# Designing a minibinder against Hyalella azteca alkaline phosphatase

The target was alkaline phosphatase from Hyalella azteca, possibly a single domain of it.

Target sequence: MPQDAGRSTGIVTTTRVTHASPAGNYAHTAERHWESDNDVEDYNADPDACDDIAEQLVLGNTGSKIKVIMGGGRKKFLPKDAIDPEGETSGRRKDDKNLIDTWINQKNLLGTNSYVWNRDQLFTVDTANTDYLLDVDNGGLETS

Starting binder sequence: QDDDDDEDLEEVIDLFMQKAAPLLDEEIKEDMADKFKVAFEILAKPVPDAAKKNLELEFDPDGSGRDSTLRFTIDR

Here is the predicted structure of the unmutated complex.
């Protein structure tokens, strides 16, 4: 059983999970557009010097403690050559990290986890026996 | 006694719906409420009744009726 029973946090957003709105709960960033390493470069910053928001969600001190994360923006977590189960375009990451796999591996060490990306999967999750949930699909189409 | 857990979940969902009702399109509210139910069931273990009493719910809409973030914190 996880030992952070003193405080448990979940985030549900209609946006990309890396959008500035949900990201305010876990990320420290100088630029709201830095949602992936690719975006850091597109906004004229060094991705090796600046942690992107998706990386902070999975690997950051605050983000890694969140038990339930639901929203869109899967591309920010996937490398360019990852196969997307929804048949969409490839991921955005240039560093070849698969942050979904990283999350799963990380949570395997802590308890029972589930990664889902559609409603049918979500509503079949065995909540009584699940400690960590990541629900990130291709939704949350970028608007401005 | 165990049935009390279902009533506690219903009350938590009703609180979310009350806060969201004027701010989101109906289909978005229903989707978020369904997702919140799953999230609460995971976060509230092993004592849902205590979790309900210590639930902090932050709802941060952007005014569009579609974009919103709901944060849940249970501090035991």
């Amino acid at each position: 059983m996880p030992q952070d029973a003193g405080r448990s946090t979940g985030i549900v957003t209609t946006t990309r999970v890396t959008h500035a709105s949900p990201a305010g709960n876990y990320a420290h960033t100088a630029e709201r557009h830095w949602e992936s390493d690719n975006d850091v470069e597109d906004y004229n910053a060094d991705p090796d010097a600046c942690d992107d928001i998706a990386e902070q969600l999975v690997l950051g001190n605050t983000g890694s403690k969140i038990k339930v994360i639901m929203g869109g923006g899967r591309k920010k977590f996937l490398p360019k050559d990852a196969i997307d189960p929804e048949g969409e375009t490839s991921g955005r990451r240039k560093d070849d990290k698969n942050l979904i796999d990283t999350w799963i591996n990380q949570k395997n060490l802590l308890g029972t986890n589930s990664y889902v990306w559609n409603r049918d999967q979500l509503f079949t999750v065995d909540t009584a026996n699940t400690d960590y949930l990541l629900d990130v699909d291709n939704g949350g189409l970028e608007t401005s | 006694q165990d049935d009390d857990d279902d009533e506690d979940l219903e009350e938590v969902i009703d609180l979310f719906m009350q806060k969201a009702a004027p701010l989101l399109d109906e289909e978005i509210k229903e989707d978020m409420a369904d997702k919140f139910k799953v999230a609460f069931e995971i976060l509230a273990k092993p004592v849902p009744d205590a979790a309900k009493k210590n639930l902090e719910l932050e709802f941060d809409p952007d005014g569009s009726g579609r974009d919103s973030t709901l944060r849940f914190t249970i501090d035991r």

All structures and binding outcomes described here were computed, and none was measured experimentally.

## 1. K35A

The first candidate shortened K35, on the binder's second helix, where it lay against the target's V12, M70 and L122. With K35A, the binder was expected to bind less tightly, and the starting design stayed. Alanine hardly reached those residues, and small gains elsewhere did not compensate. The lysine's long hydrocarbon stem had probably been covering this hydrophobic patch.

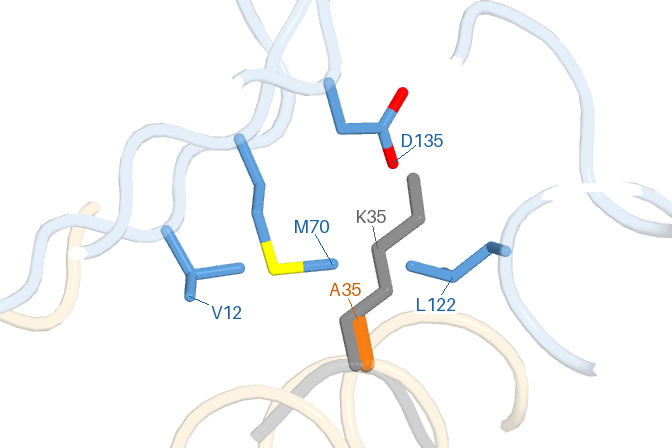
K35A beside target V12, M70, L122 and D135, with the old side chain gray, the new one orange and target residues blue. In every panel, a dashed line is a polar contact in that particular model; a bond that most other predictions lack is treated as absent in the text.

## 2. I42H/S68N/T69I

Binder I42, on the same helix, nestled among target V68, T127, T130, D131 and L133. On the binder's second strand, S68 made backbone hydrogen bonds to target T13 and T14, while T69 hydrogen-bonded to T13 and S21 and touched P22. The predicted effect of I42H/S68N/T69I was strongly unfavorable, and the candidate was dropped. The binder could no longer be placed reliably on the target. A polar ring in a partly greasy pocket, or the loss of the threonine hydroxyl, could be responsible, but no single substitution can be blamed.

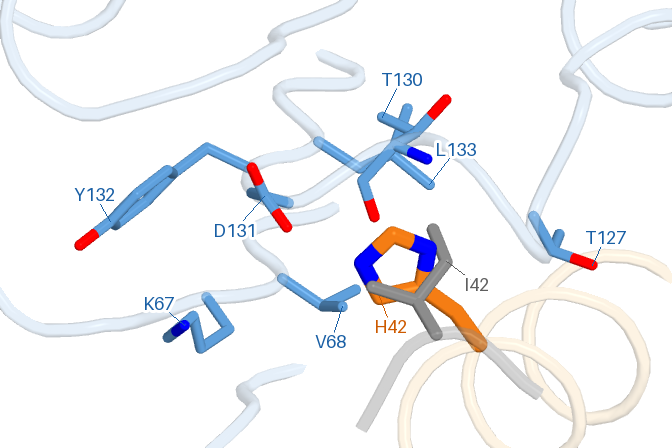
I42H among target residues including V68, T127, T130, D131 and L133.

## 3. D34S

Binder D34, also on the second helix, formed a salt bridge with target R119 and touched F123. Placed in the starting design, D34S left predicted binding about where it was and was not kept. Serine still touched F123 but gave up the salt bridge, which evidently contributed little.

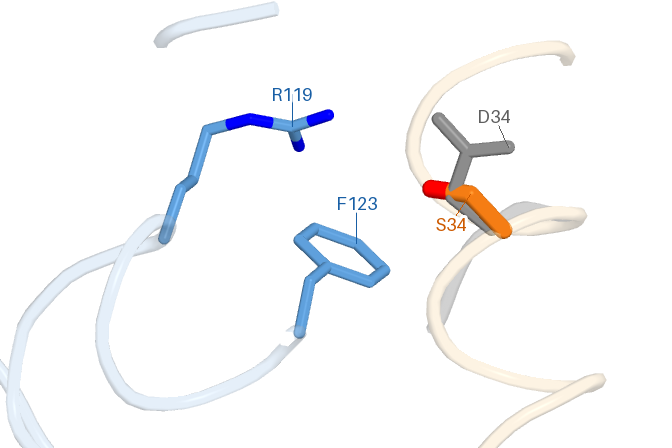
D34S near target R119 and F123.

## 4. S68A

Binder S68 held target T13 and T14 through backbone hydrogen bonds. With S68A, the binder was expected to bind more tightly, and this became the best design so far. Alanine preserved the same bonds, so the contacts do not explain the gain. The hydroxyl may have been sitting without a good partner, in which case removing it would help.

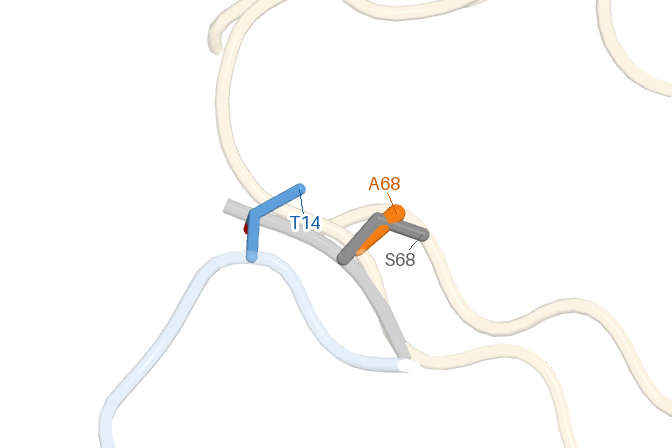
S68A beside target T14.

## 5. E41R

E41, on the binder's second helix, rested against target T127 and hydrogen-bonded to it. The computed effect of reversing its charge with E41R was essentially nil, and the glutamate stayed. Arginine kept the contact without the hydrogen bond, suggesting that neither that bond nor the sign of the charge mattered much.

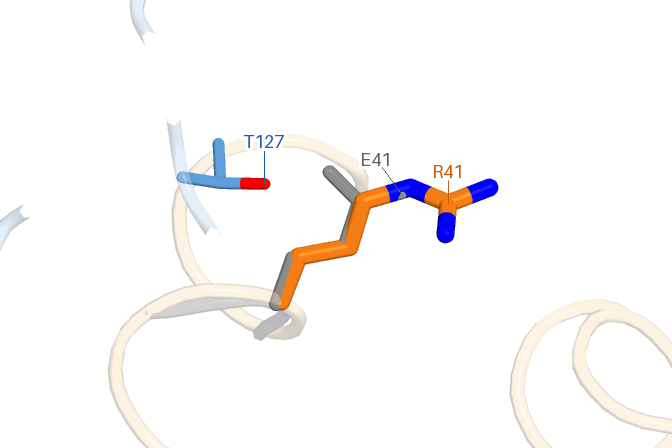
E41R next to target T127.

## 6. M32F

Binder M32, on the second helix, covered target V12 and T14. In the best design so far, M32F produced no clear shift in predicted binding and was set aside. Phenylalanine covered the same residues, while the helix lost its D31 salt bridge to target R119 and some contact with L122 and F123. The ring seemed to be tolerated, perhaps by nudging the helix.

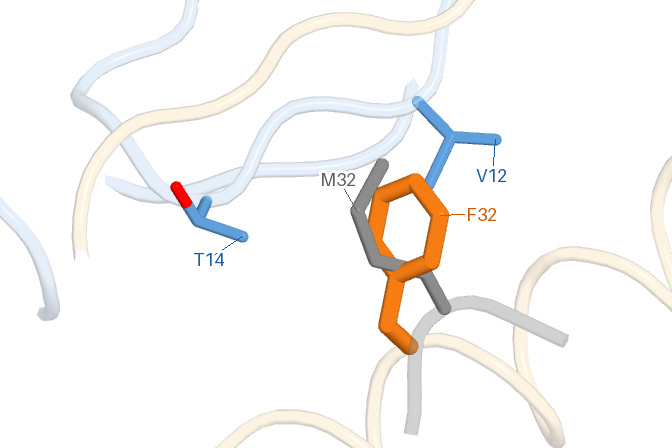
M32F against target V12 and T14.

## 7. F72I/D75Q/R76N

These substitutions lay toward the binder's C-terminus. F72, on the second strand, paired through its backbone with target G10 and lay over it. D75 formed a salt bridge with target R7, and R76 made a backbone hydrogen bond to G6. With F72I/D75Q/R76N, binding was expected to tighten, and all three were carried forward.

I72 kept the pairing, Q75 leaned against R7 with no salt bridge, and N76 added a hydrogen bond to the backbone of target A5 while holding on to G6. Isoleucine's preference for strands and the new terminal bond were both plausible contributors, but this candidate could not separate them.

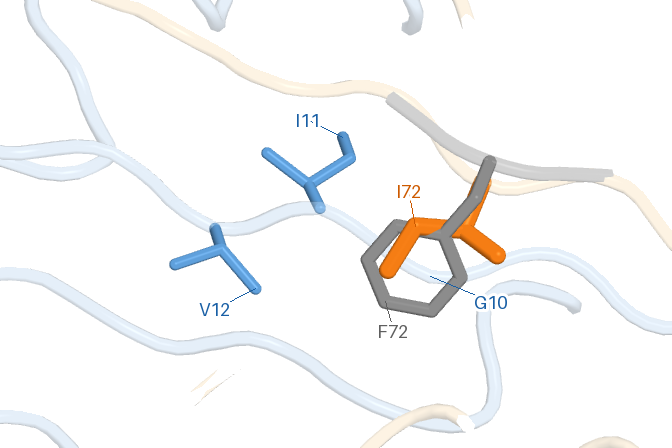
F72I beside target G10, I11 and V12.

## 8. A39Y

Binder A39 faced the target from the second helix and touched V68. The predicted effect of A39Y was unfavorable, so the alanine stayed. Tyrosine reached across target V12, V68, M70, L122 and L133 and hydrogen-bonded to D135, but binder M32 lost V12, and K35 lost both V12 and M70. The ring probably crowded its neighbors off a surface they already covered well, so a richer set of contacts at one position was a poor guide to the whole interface.

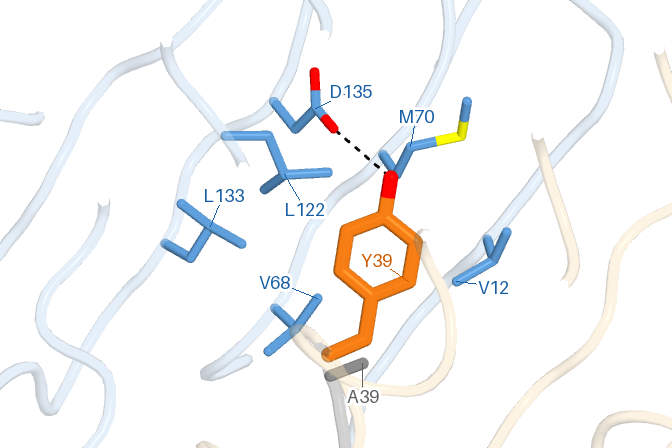
A39Y among target V12, V68, M70, L122, L133 and D135.

## 9. D34W

This candidate put a large aromatic residue at binder D34, the partner of target R119 and F123. D34W left modelled binding roughly unchanged and was not adopted. Tryptophan spread over R119, L122 and F123, but the salt bridge went, as did binder V38's contact with F123. Since serine had also been neutral, this looked like a permissive position at the rim.

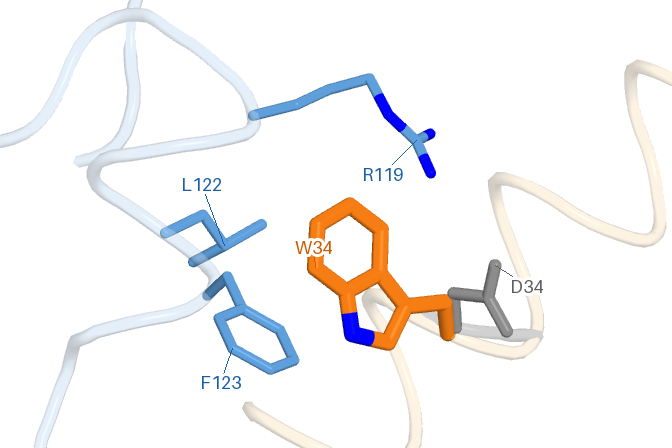
D34W against target R119, L122 and F123.

## 10. K52N/L70I/Q75E

K52, on the binder's third helix, had no lasting target contact. On the second strand, L70 paired through its backbone with target V12, and Q75 leaned against R7. With K52N/L70I/Q75E, the binder was expected to bind less tightly, and the set was discarded.

N52 stayed clear of the target, I70 kept the pairing, and E75 restored a salt bridge to R7. Elsewhere, binder K35 lost target L122 and binder D67 lost a hydrogen bond to T14. The cause could not be assigned, but regaining the salt bridge was not enough to carry the set.

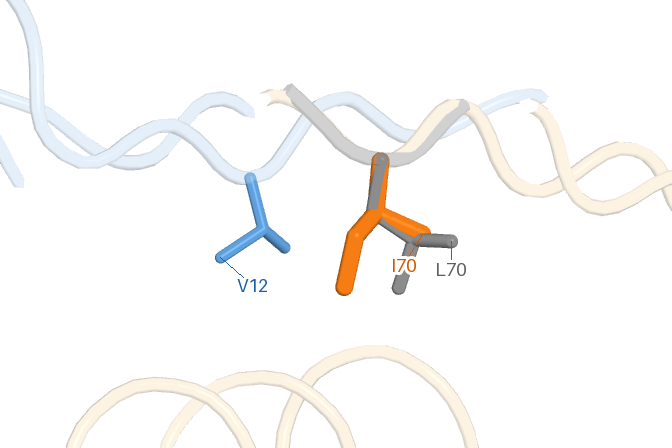
L70I beside target V12.

## 11. I72F

Binder I72 paired with target G10 and lay over it, and I72F returned this position alone to its starting residue. The computed effect on binding was unfavorable, so isoleucine was retained. Phenylalanine kept the pairing and also reached target V12, while binder R71 came close to the similarly charged target R7. This reversal suggested that F72I had supplied at least part of the gain in candidate 7, perhaps because a compact, β-branched side chain suits the strand better.

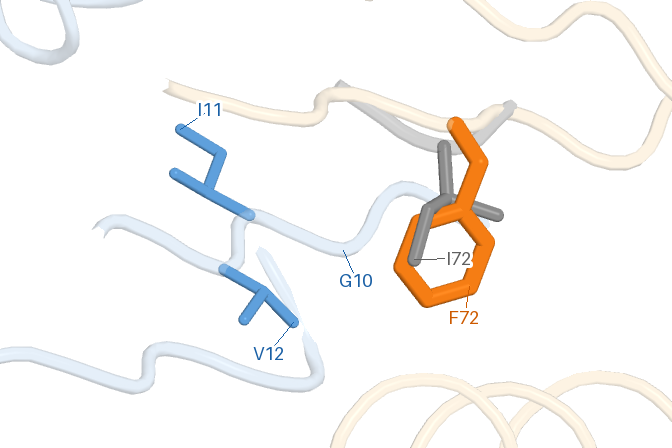
I72F alongside target G10, I11 and V12.

## 12. V38I

V38, on the binder's second helix, sat against target M70, L122 and F123. In the best design so far, V38I left predicted binding much as it was, and valine stayed. Isoleucine met the same residues, and binder K35 moved near the positive charge of target R119. The patch apparently had room for an extra carbon but did not reward it.

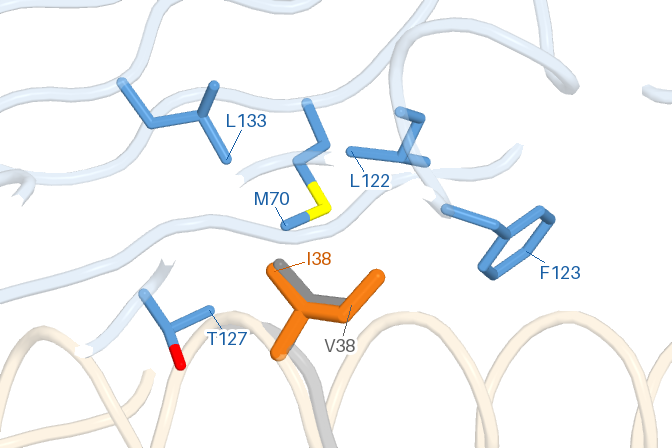
V38I near target M70, L122, F123, T127 and L133.

## 13. A44K

A44 lay on the binder's second helix but made no persistent contact with the target. With A44K, the binder was expected to bind more tightly, and this became the best design so far. Lysine made no lasting contact either. Binder E41 lost its hydrogen bond to target T127, and binder R71 approached target R7, so the contacts offer no explanation. An indirect effect on the helix or on the charge of this acidic binder is possible.

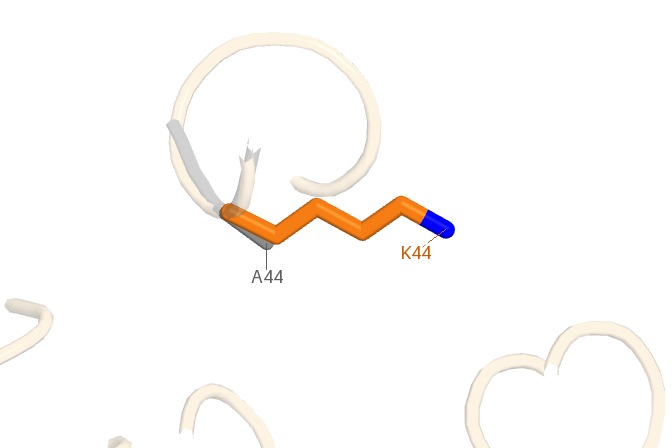
A44K, with no target residue close enough to be drawn.

## 14. I74L

Binder I74, on the second strand, paired through its backbone with target S8. The predicted effect of I74L was unfavorable, and it was rejected. The pairing survived and binder R71 gained contact with target N25, but binder K45 lost its hydrogen bond to the backbone of T127. As at position 72, giving up a β-branched residue may have made the strand less well seated.

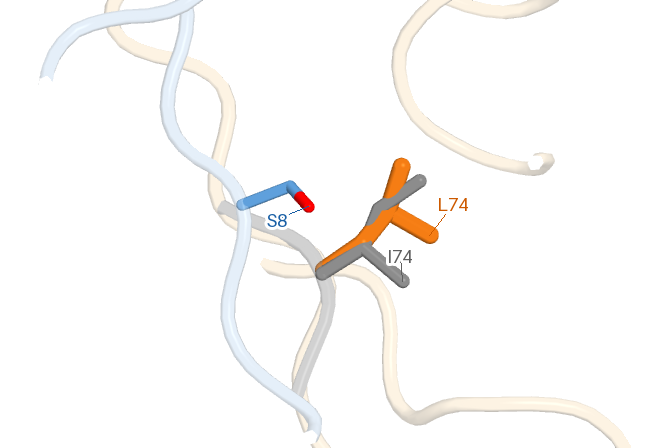
I74L beside target S8.

## 15. R71L

Binder R71, on the second strand, sat close to target R7, a potentially repulsive arrangement. R71L did not appreciably shift predicted binding and was not kept. Leucine removed the charge and settled against target I11 and N25. The repulsion was probably mild, as it can be between flexible side chains open to water.

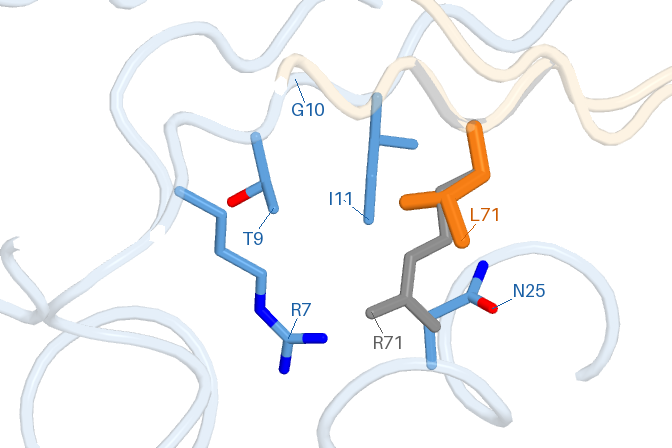
R71L near target R7, T9, G10, I11 and N25.

## 16. R71V

The same binder arginine, still next to target R7, was replaced by a smaller, β-branched residue. With R71V, the binder was expected to bind about as tightly as before, and arginine stayed. Valine only grazed target T9, G10 and N25, while binder N76 gained a hydrogen bond to S8. Together with the leucine result, this suggested that the side chain here mattered little, and that β-branching was not rewarded everywhere on the strand.

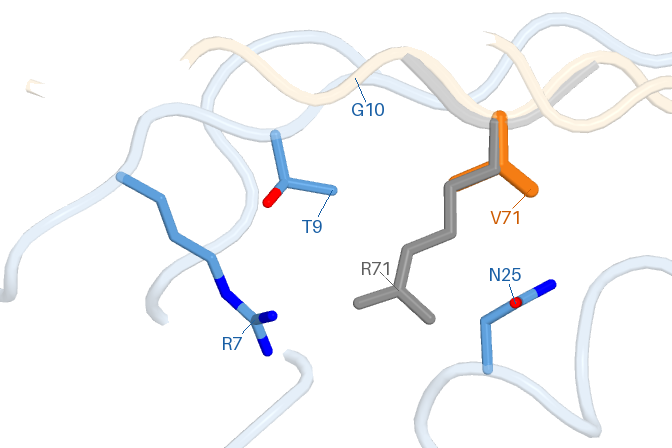
R71V near target R7, T9, G10 and N25.

## 17. D31E

Binder D31, on the second helix, formed a salt bridge with target R119. The computed effect of lengthening it with D31E was negligible, and it was not carried forward. Glutamate found no stable target partner, binder K35 lost L122, and binder N76 gained a hydrogen bond to S8. Like the salt bridge from D34, this one seemed dispensable on its own.

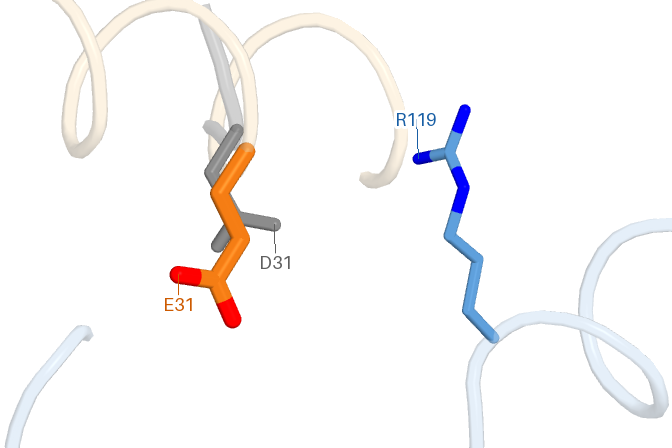
D31E near target R119.

## 18. R66V

R66, in the loop leading into the binder's second strand, made a backbone hydrogen bond to target T14. In the best design so far, R66V shifted predicted binding sharply for the worse and was discarded. Valine kept that bond and touched target L141, but the helix rearranged. Binder K35 lost L122 and V38 lost M70 and F123, while M32 and F36 gained contacts with T13 and V12, respectively. Valine may have constrained the loop and altered how helix and strand met the target together, though the local contacts do not show this.

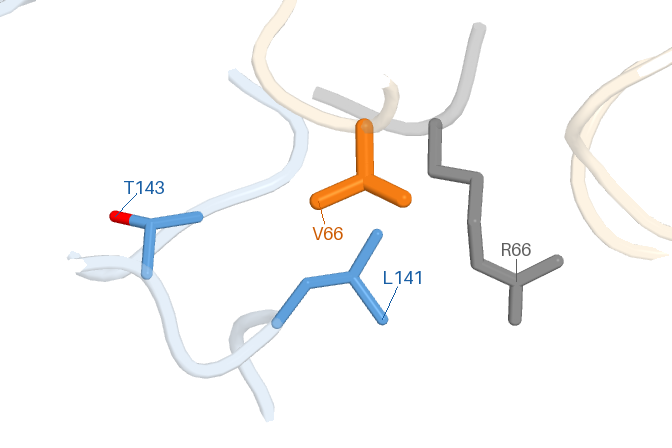
R66V near target L141 and T143.

## 19. D34W

D34W was tried again, now in the design carrying A44K, where binder D34 still engaged target R119 and F123. The binder was expected to bind about as tightly as before, so aspartate stayed. Tryptophan again covered R119, L122 and F123 at the expense of the salt bridge and of binder V38's contact with F123. The gains and losses appeared to cancel in both backgrounds.

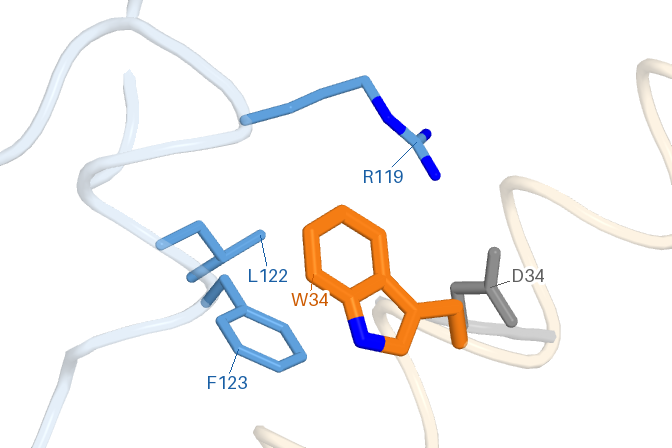
D34W beside target R119, L122 and F123.

## The best design

The best design overall was candidate 13, carrying A44K/S68A/F72I/D75Q/R76N. It was predicted to bind far better than the starting design, with a confidently modelled interface.

Final binder sequence: QDDDDDEDLEEVIDLFMQKAAPLLDEEIKEDMADKFKVAFEILKKPVPDAAKKNLELEFDPDGSGRDATLRITIQN

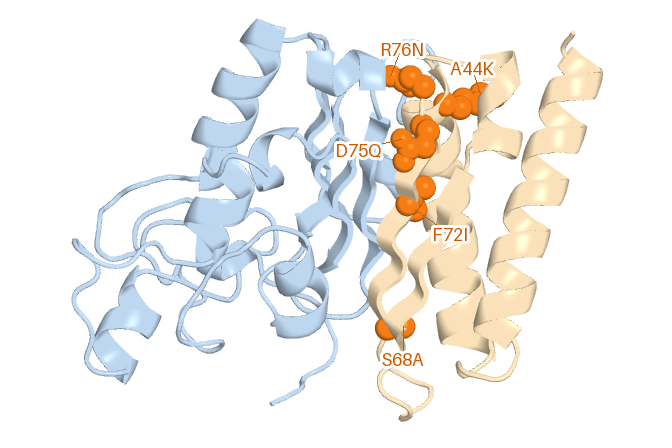
The whole final complex, with the target pale blue, the binder pale orange and side chains that differ from the start shown as orange spheres.

## What this target wants from a binder

The predictions favored a strand and a helix working together. Binder positions 68, 70, 72, 74 and 76 paired through their backbones with target T14, V12, G10, S8 and G6. Alanine was preferred to serine at 68, and isoleucine to phenylalanine at 72 and to leucine at 74. T69 supplied hydrogen bonds to target T13 and S21, although it was never changed alone.

On the helix, the predictions favored modestly sized nonpolar surfaces over target V12, V68, M70, L122, F123 and L133. That meant the long stem of K35, a small residue at 39, valine or isoleucine at 38, and methionine or phenylalanine at 32. Binder I42 and L43 extended the contact, and K45 bonded to the target's T127 to D131 loop, but none of these was tested alone. Lysine was favored at 44 despite making no lasting contact.

Binder positions 31, 34, 41 and 71 tolerated the changes tried, and individual salt bridges offered little predicted advantage. The predictions argued against trimming K35 to alanine, crowding position 39 with tyrosine, and especially against valine at loop position 66 or the combination I42H/S68N/T69I.